# Fitting a nanobody to an acidic helix and its neighbouring loop

A surface that mixes carboxylates with exposed hydrocarbon poses a chemical problem: a binder must cover the nonpolar parts without stripping water from charges it cannot pair. This site, on a Macro domain-containing protein from Eubacteriales, combined such a helix with a glycine-rich loop.

Target sequence: MIINSCELEAIYGDIFDLDVECIVNPANNSLLGGGGLDGLIHQNDGEELLDDTVKLGGIYTSGAKITKAHKLKNDYIIHVVGPMDSNKKKNKLLEKTYLNLLSLADEYEIKSIAIPAISCGAFAMDIKDACKIAISAIKSYLQNHNSNIKKIYISLNNYKFFEEYKKLLDE

Starting nanobody: QLQLVESGGGLVQAGGSLRLSCTASGSALAMGWFRQGPGKEREFVAYIRINSGKTYYADSVKGRFTISRDNAKNTLYLQMNSLKSEDTAVYYCAAVRYVGGRYTMVWGKGTRVTVSS

Predicted starting complex, target first:
């Protein structure tokens, strides 16, 4: 799908294999690492990432903050905290999470970014609901802003998640 | 469970000095200082890794502030020299722990520093 010169694509595979300037880390509010992809990002980028994220001092849910990558081939990591499924404002907070991360990417003149399925791991949001919000928020951002982003991958390591995103992108 | 108690805040004239202290009730992998000025978000000031002694500073305080630690007293220090009105804030001690396979951050209650012009 192409929106204002930006290609939006779902990919089934390893986010670390994508040749992008920035990867998005689905973090918790402390920004000090956790399980899942957050844990792998800290492991693959090395111990200096923790020093960088400590300096950020945490973030609120729906927030986004950026660090430079160290051992990863990417230039930047954008850390985000999506809502937990138990949050009564989860849909609005998830939308805001996507808008904030894209705004931050444009602030740093990032042209290519890989985004995981935010809030669909340990935070347990339903993938069908979350992917509709994600795609709607990304499309709205690209249509309403003069963005420098040329390529957005939605990187899924779960085939069922990939199918949900691909169906919506092909509509 | 880990307790952090800050002290040493107060009123000081611009160009003056203060030394903040933070006593920890237990061990940490790293400790540091953050600050929150009036109407501002909390921001990083300085951080030290306990085992290696490696230090990190915000650009706004480099050359003026020095972070250090007395391991025997389990006490973190922030020596603040050449203070400016922009340094007016509540200063928070923070500690990084590794518990249950995860890093966590513990915060103190803060100590107020006011720099008068």
């Amino acid at each position: 799908m192409i929106i204002n010169s930006c290609e939006l694509e779902a990919i089934y595979g390893d986010i670390f294999d994508l040749d992008v300037e920035c990867i998005v880390n689905p973090a918790n509010n402390s920004l000090l690492g956790g399980g899942g992809l957050d844990g792998l990002i800290h492991q693959n980028d090395g111990e200096e990432l923790l020093d960088d994220t400590v300096k950020l001092g945490g973030i609120y849910t729906s927030g986004a903050k950026i660090t430079k990558a160290h051992k990863l081939k990417n230039d930047y990591i954008i850390h985000v905290v999506g809502p937990m499924d138990s949050n009564k404002k989860k849909n609005k907070l998830l939308e805001k999470t996507y808008l904030n991360l894209l705004s931050l990417a444009d602030e740093y003149e990032i042209k290519s970014i890989a985004i995981p399925a935010i809030s669909c791991g340990a935070f347990a949001m339903d993938i069908k609901d979350a992917c509709k919000i994600a795609i709607s928020a990304i499309k709205s951002y690209l249509q309403n802003h003069n963005s420098n982003i040329k390529k957005i991958y939605i990187s899924l390591n779960n085939y069922k998640f990939f199918e949900e995103y691909k169906k919506l992108l092909d509509e | 469970q880990l307790q952090l108690v800050e002290s040493g805040g107060g009123l000081v004239q611009a160009g003056g000095s203060l030394r903040l202290s933070c006593t920890a009730s237990g061990s940490a992998l790293a400790m540091g200082w953050f600050r929150q000025g009036p109407g501002k978000e909390r921001e990083f000031v300085a951080y030290i890794r306990i085992n290696s002694g490696k230090t990190y500073y915000a650009d706004s305080v480099k050359g003026r502030f020095t972070i250090s630690r007395d391991n025997a007293k389990n006490t973190l220090y922030l020596q603040m020299n050449s203070l400016k009105s922009e340094d007016t804030a509540v200063y928070y001690c923070a500690a990084v722990r590794y518990v249950g396979g995860r890093y966590t951050m513990v915060w103190g209650k803060g100590t107020r520093v006011t720099v008068s012009s």

Residues were numbered sequentially along each chain, without an antibody scheme. All structures and shifts in binding described here were predicted by a computational model, not observed in experiments.

Initially, binder Tyr47 and Tyr56 hydrogen-bonded to target Asp51, and binder Arg49 formed a salt bridge with it. Binder Val96 and Met105 lay against target Val54, while binder Tyr103 met target Leu32 and Leu50. Each design was made from the best so far, called the parent.

## 1. L29F

L29F made the nanobody more likely to bind, by the model. Leu29, in the binder's first variable loop, had no stable partner, whereas Phe29 reached Leu50 on the target helix. The larger ring probably covered hydrocarbon that leucine could not. The change was kept.

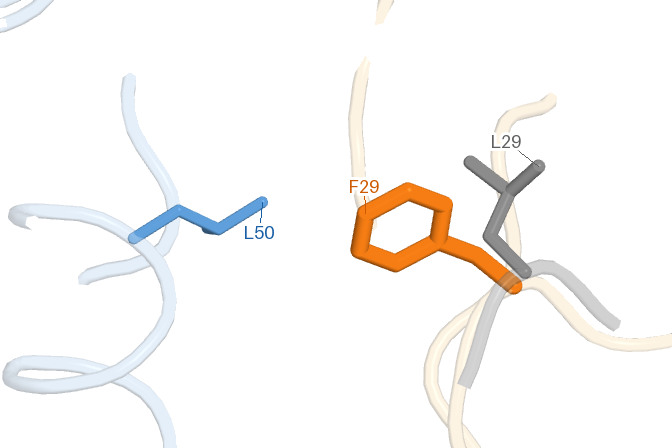
L29F beside target Leu50, with the old side chain in gray, the new in orange and the target in blue. Throughout, dashed lines are the polar contacts of just the one model drawn; the description keeps to bonds found in a majority of the models.

## 2. N51E + R102F

With N51E + R102F, predicted binding became more likely. Binder position 51 made no lasting contact in either form. Binder Arg102 had only grazed target Gly33, while Phe102 rested on target Gly34. A flat ring can suit the exposed backbone of a glycine loop, although neither change was tested alone. Both were carried forward.

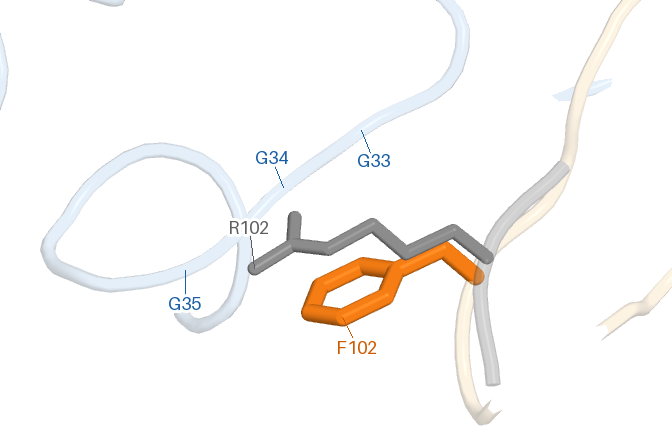
R102F beside target Gly33, Gly34 and Gly35.

## 3. Y56W + V96W

The model judged Y56W + V96W much less likely to bind. Binder Trp56 still touched target Lys55 but lost tyrosine's hydrogen bond and packing with target Asp51. Binder Trp96 traded target Val54 for Leu32 and Leu50, hydrogen-bonding to the Leu32 backbone. The nanobody shifted, and its Phe102 left target Gly34. The missing hydroxyl, the added bulk or both may have been responsible. The parent stayed.

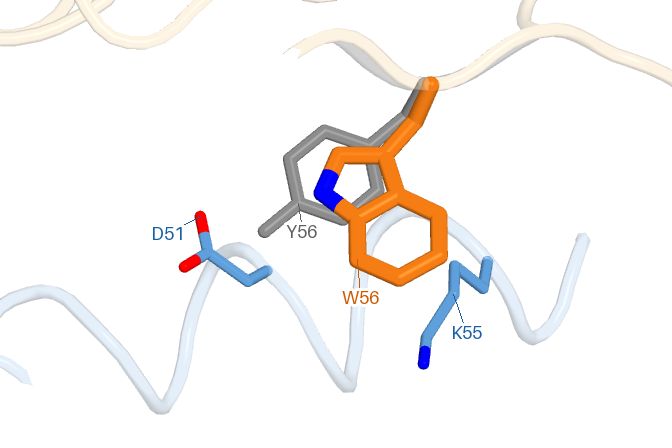
Y56W near target Asp51 and Lys55, with the parent overlaid on the new pose.

## 4. F29L + T104R

F29L + T104R lowered the computed likelihood of binding and was dropped. Restoring binder Leu29 removed the contact with target Leu50, and binder Arg49 lost a salt bridge that the parent made with target Glu47. Binder position 104 only brushed target Leu32 with either side chain. Given design 1, losing the ring was the likelier cause.

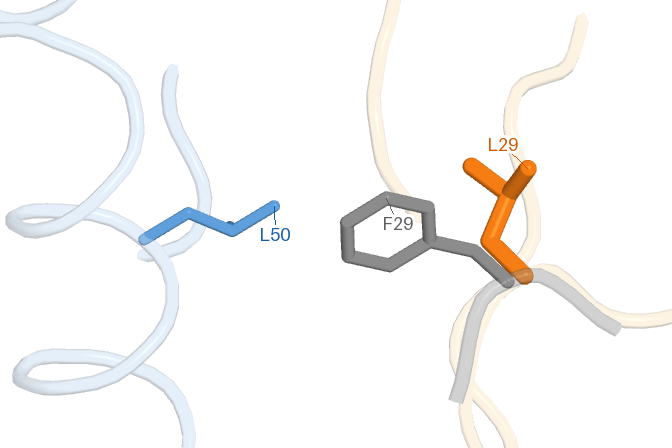
F29L beside target Leu50.

## 5. Y103F

Y103F left the nanobody about as likely to bind, by the model. In the binder's third variable loop, Tyr103 had leaned on target Leu50; Phe103 did so too and added target Leu32. The hydroxyl therefore seemed dispensable here. The parent kept its tyrosine.

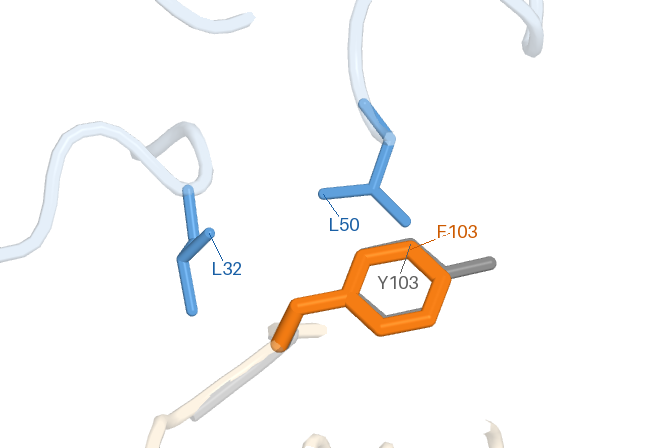
Y103F beside target Leu32 and Leu50.

## 6. Y103T

After Y103T, binding was predicted to be much less likely. Binder Thr103 retained tyrosine's contact with target Leu50 and added Leu32, just as phenylalanine had, so the partners alone did not explain the result. A small, polar side chain may have buried these leucines less fully than a ring. The change was discarded.

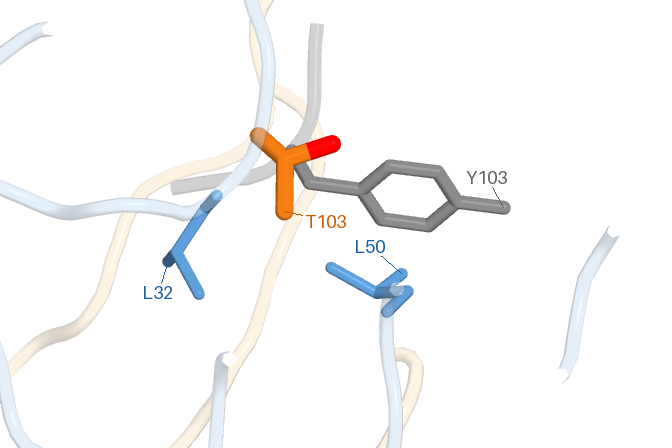
Y103T beside target Leu32 and Leu50.

## 7. Y56R

The Y56R design was less likely to bind in the model. Binder Arg56 replaced tyrosine's hydrogen bond to target Asp51 with a salt bridge but no longer touched target Lys55. Binder Arg49 also lost its bridge to target Glu47. Another positive charge may have fitted poorly near that lysine and arginine. The parent was retained.

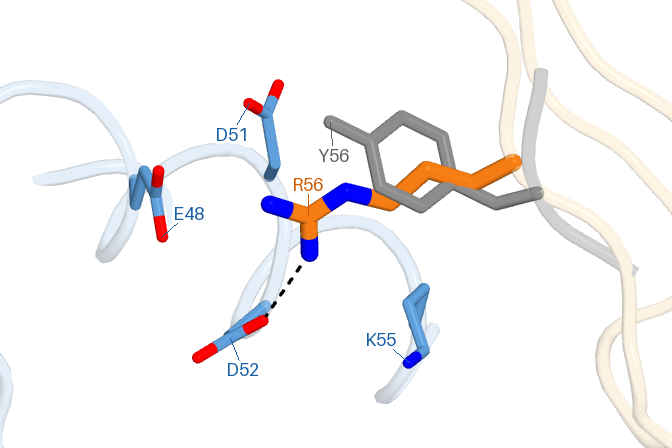
Y56R among target Glu48, Asp51, Asp52 and Lys55.

## 8. Y47F + Y56W

For Y47F + Y56W, the modelled chance of binding fell sharply. No reliable arrangement of the complex emerged, so new contacts could not be assigned. The pair removed both binder hydroxyls that had bonded to target Asp51, a plausible cause. Neither change was kept.

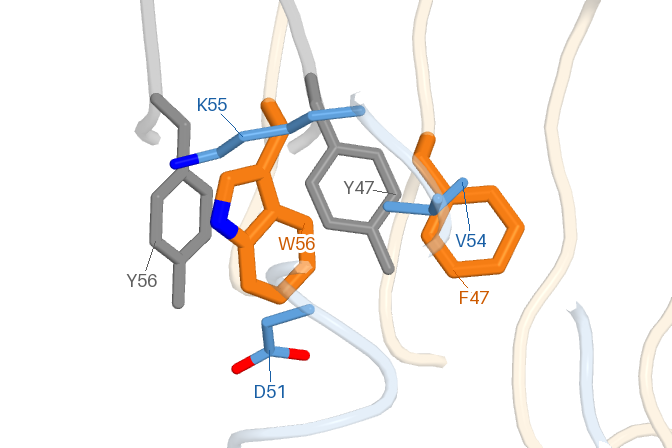
Y47F + Y56W near target Asp51, Val54 and Lys55.

## 9. Y47W + Y56R

Y47W + Y56R made binding much less likely, according to the model, which could not place the nanobody with confidence. Tryptophan and arginine can both donate hydrogen bonds, but perhaps not with the geometry that the binder's tyrosines had offered target Asp51. The parent stood.

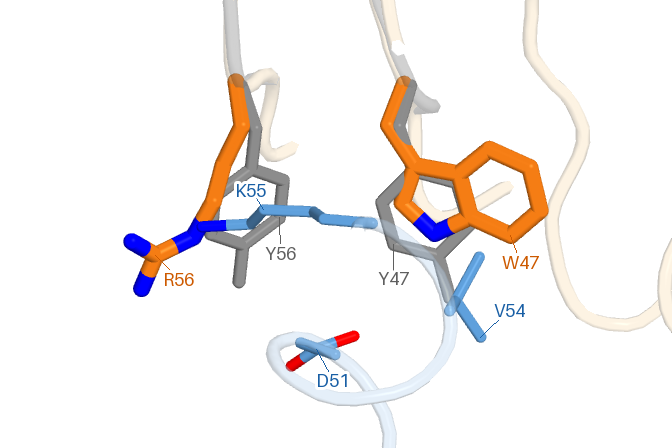
Y47W + Y56R overlaid on the parent's pose, near target Asp51, Val54 and Lys55.

## 10. A28P + M105A

The model rated A28P + M105A more likely to bind. Binder position 28 had no persistent contact before or after, and binder Ala105 touched target Leu32 as Met105 had in the parent. The pose moved, however: binder Phe29 and Arg49 settled against target Glu47, and binder Phe44 against target Val54. Meanwhile, binder Val96 left target Val54 and binder Phe102 left target Gly34. Proline may have stiffened its loop, or alanine may have made room for the movement. This design became the parent.

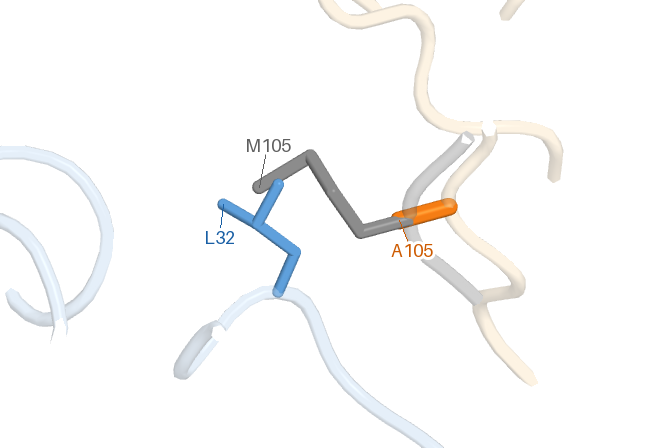
M105A beside target Leu32, with the earlier binder overlaid on the new pose.

## 11. Y47F + R49N

With Y47F + R49N, the nanobody was computed to be much less likely to bind. Binder Phe47 touched target Leu32 and Val54 but lacked tyrosine's bond to Asp51. Binder Asn49 hydrogen-bonded to that aspartate, yet arginine's salt bridges to target Glu47 and Asp51 were gone. Surrounding contacts also rearranged. Poorer pairing of the acids probably outweighed any new packing, and both changes were dropped.

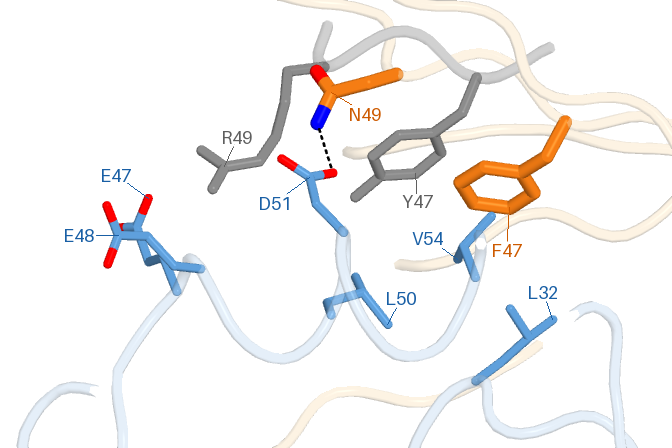
Y47F + R49N near target Leu32, Glu47, Asp51 and Val54.

## 12. F29K

F29K reduced the predicted likelihood of binding. Binder Phe29 had covered target Glu47 and Leu50, whereas Lys29 found no regular partner despite the nearby acid. Packing was also lost between binder Arg49 and target Glu47, and between binder Val96 and target Leu50. A broad nonpolar face seemed more useful here than an opposite charge, so phenylalanine stayed.

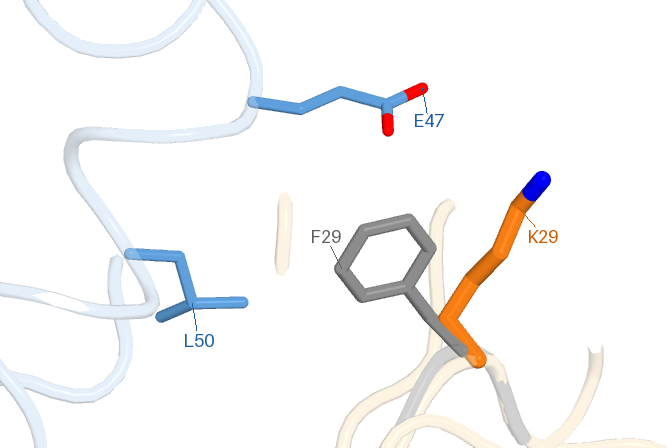
F29K beside target Glu47 and Leu50.

## 13. V96I + R97Y

V96I + R97Y gave a design more likely to bind, by the model. Binder Ile96 met target Leu32 and Leu50, as valine had, and binder position 97 stayed without a stable contact. Unchanged partners left the gain unexplained. Isoleucine might have filled the space better, or tyrosine might have influenced the loop's shape. Both entered the parent.

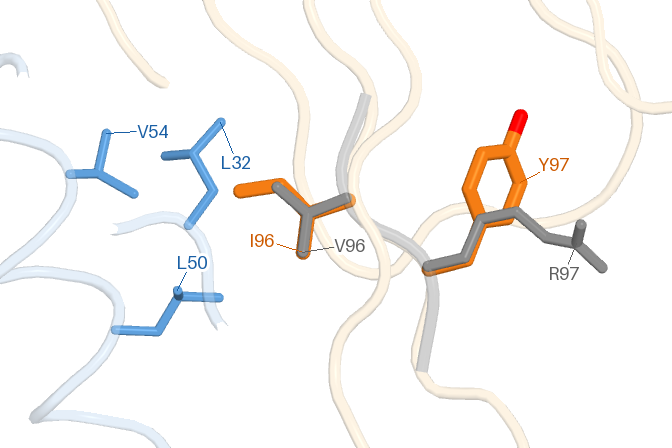
V96I + R97Y near target Leu32, Leu50 and Val54.

## 14. Y98V + Y103L

Under Y98V + Y103L, modelled binding became less likely. Binder Val98 lost tyrosine's glancing contact with target Gln43. Binder Leu103 preserved the backbone hydrogen bond to target Gly34 and the packing against His42 and Leu50, and added Gly33. These contacts offered no clear cause, though a preference for a ring at binder position 103 would agree with designs 5 and 6. The parent was unchanged.

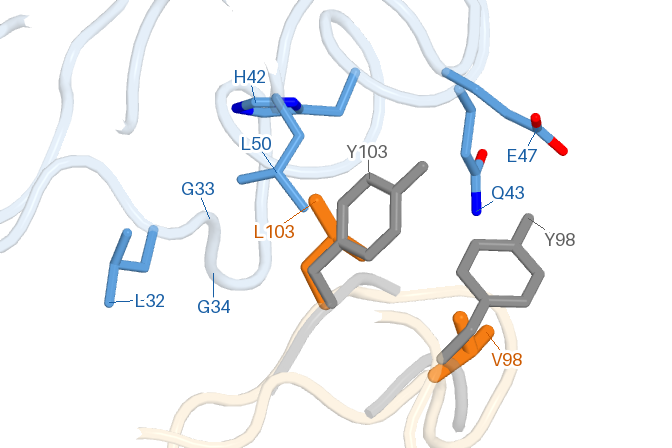
Y98V + Y103L near target Gly33, Gly34, His42, Gln43 and Leu50.

## 15. Y47L + I96Y

Y47L + I96Y was predicted to be far less likely to bind and was set aside. Binder Leu47 kept target Val54 but lost Asp51, while binder Tyr96 kept target Leu32 but lost Leu50. The nanobody moved, separating its Phe29 from target Glu47 and its Phe102 from target Gly35. As in design 3, a lost hydrogen bond accompanied extra bulk at binder position 96, so their effects could not be separated.

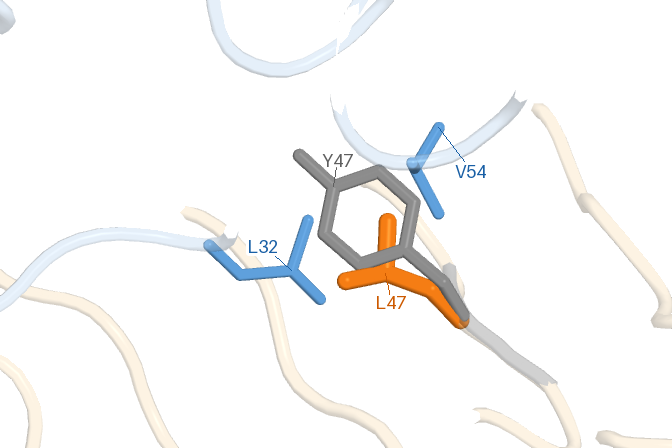
Y47L near target Leu32 and Val54, with the parent overlaid on the new pose.

## 16. F29G + Y47R

By the model, F29G + Y47R made binding far less likely, and no dependable pose was found. The pair removed the binder ring covering target Glu47 and Leu50 along with a tyrosine bonded to target Asp51. Either loss could have contributed, and neither change was kept.

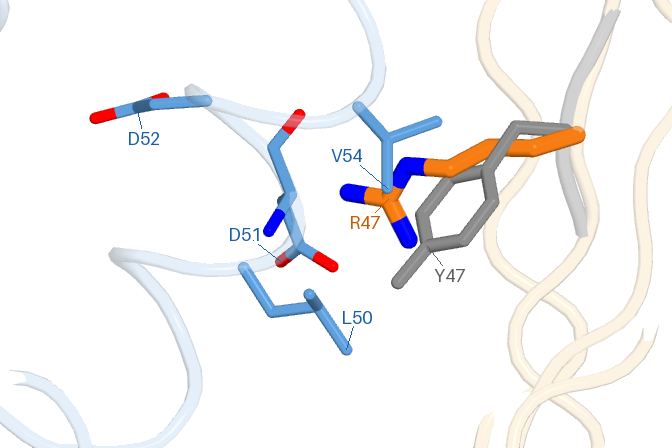
Y47R overlaid on the parent's pose, near target Leu50, Asp51, Asp52 and Val54.

## The resulting nanobody

Design 13 was the best overall, carrying A28P + L29F + N51E + V96I + R97Y + R102F + M105A. The model placed its interface confidently and found it much more likely to bind than the start.

Final sequence: QLQLVESGGGLVQAGGSLRLSCTASGSPFAMGWFRQGPGKEREFVAYIRIESGKTYYADSVKGRFTISRDNAKNTLYLQMNSLKSEDTAVYYCAAIYYVGGFYTAVWGKGTRVTVSS

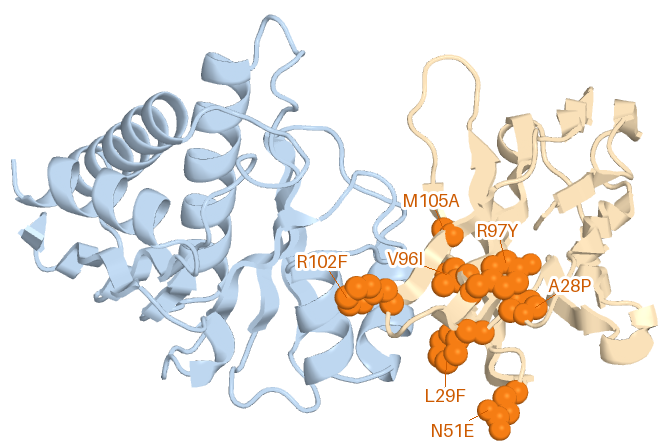
The final complex, with the target pale blue, the binder pale orange and side chains that differ from the start as orange spheres.

## What the predictions favored

At the acidic helix, the predictions favored binder Tyr47 and Tyr56 donating hydrogen bonds to target Asp51, with binder Arg49 bridging target Glu47 and Asp51. Every design that altered this group fared worse, although only position 56 was changed alone.

Around that polar core, they favored nonpolar cover: binder Phe29 over target Glu47 and Leu50, and tyrosine or phenylalanine at binder position 103 against the same leucine. The best design also placed binder Ile96 and Ala105 on target Leu32, and binder Phe102 on target Gly35, Gly39 and Gln43, but each arrived with a second change.

The choices to avoid, by the model, were leucine or lysine at binder position 29, threonine at 103 and, less certainly, large aromatics at 96. Adding positive charge simply because an acid lay nearby did not help either: at binder positions 29 and 56, the predictions preferred phenylalanine and tyrosine, respectively.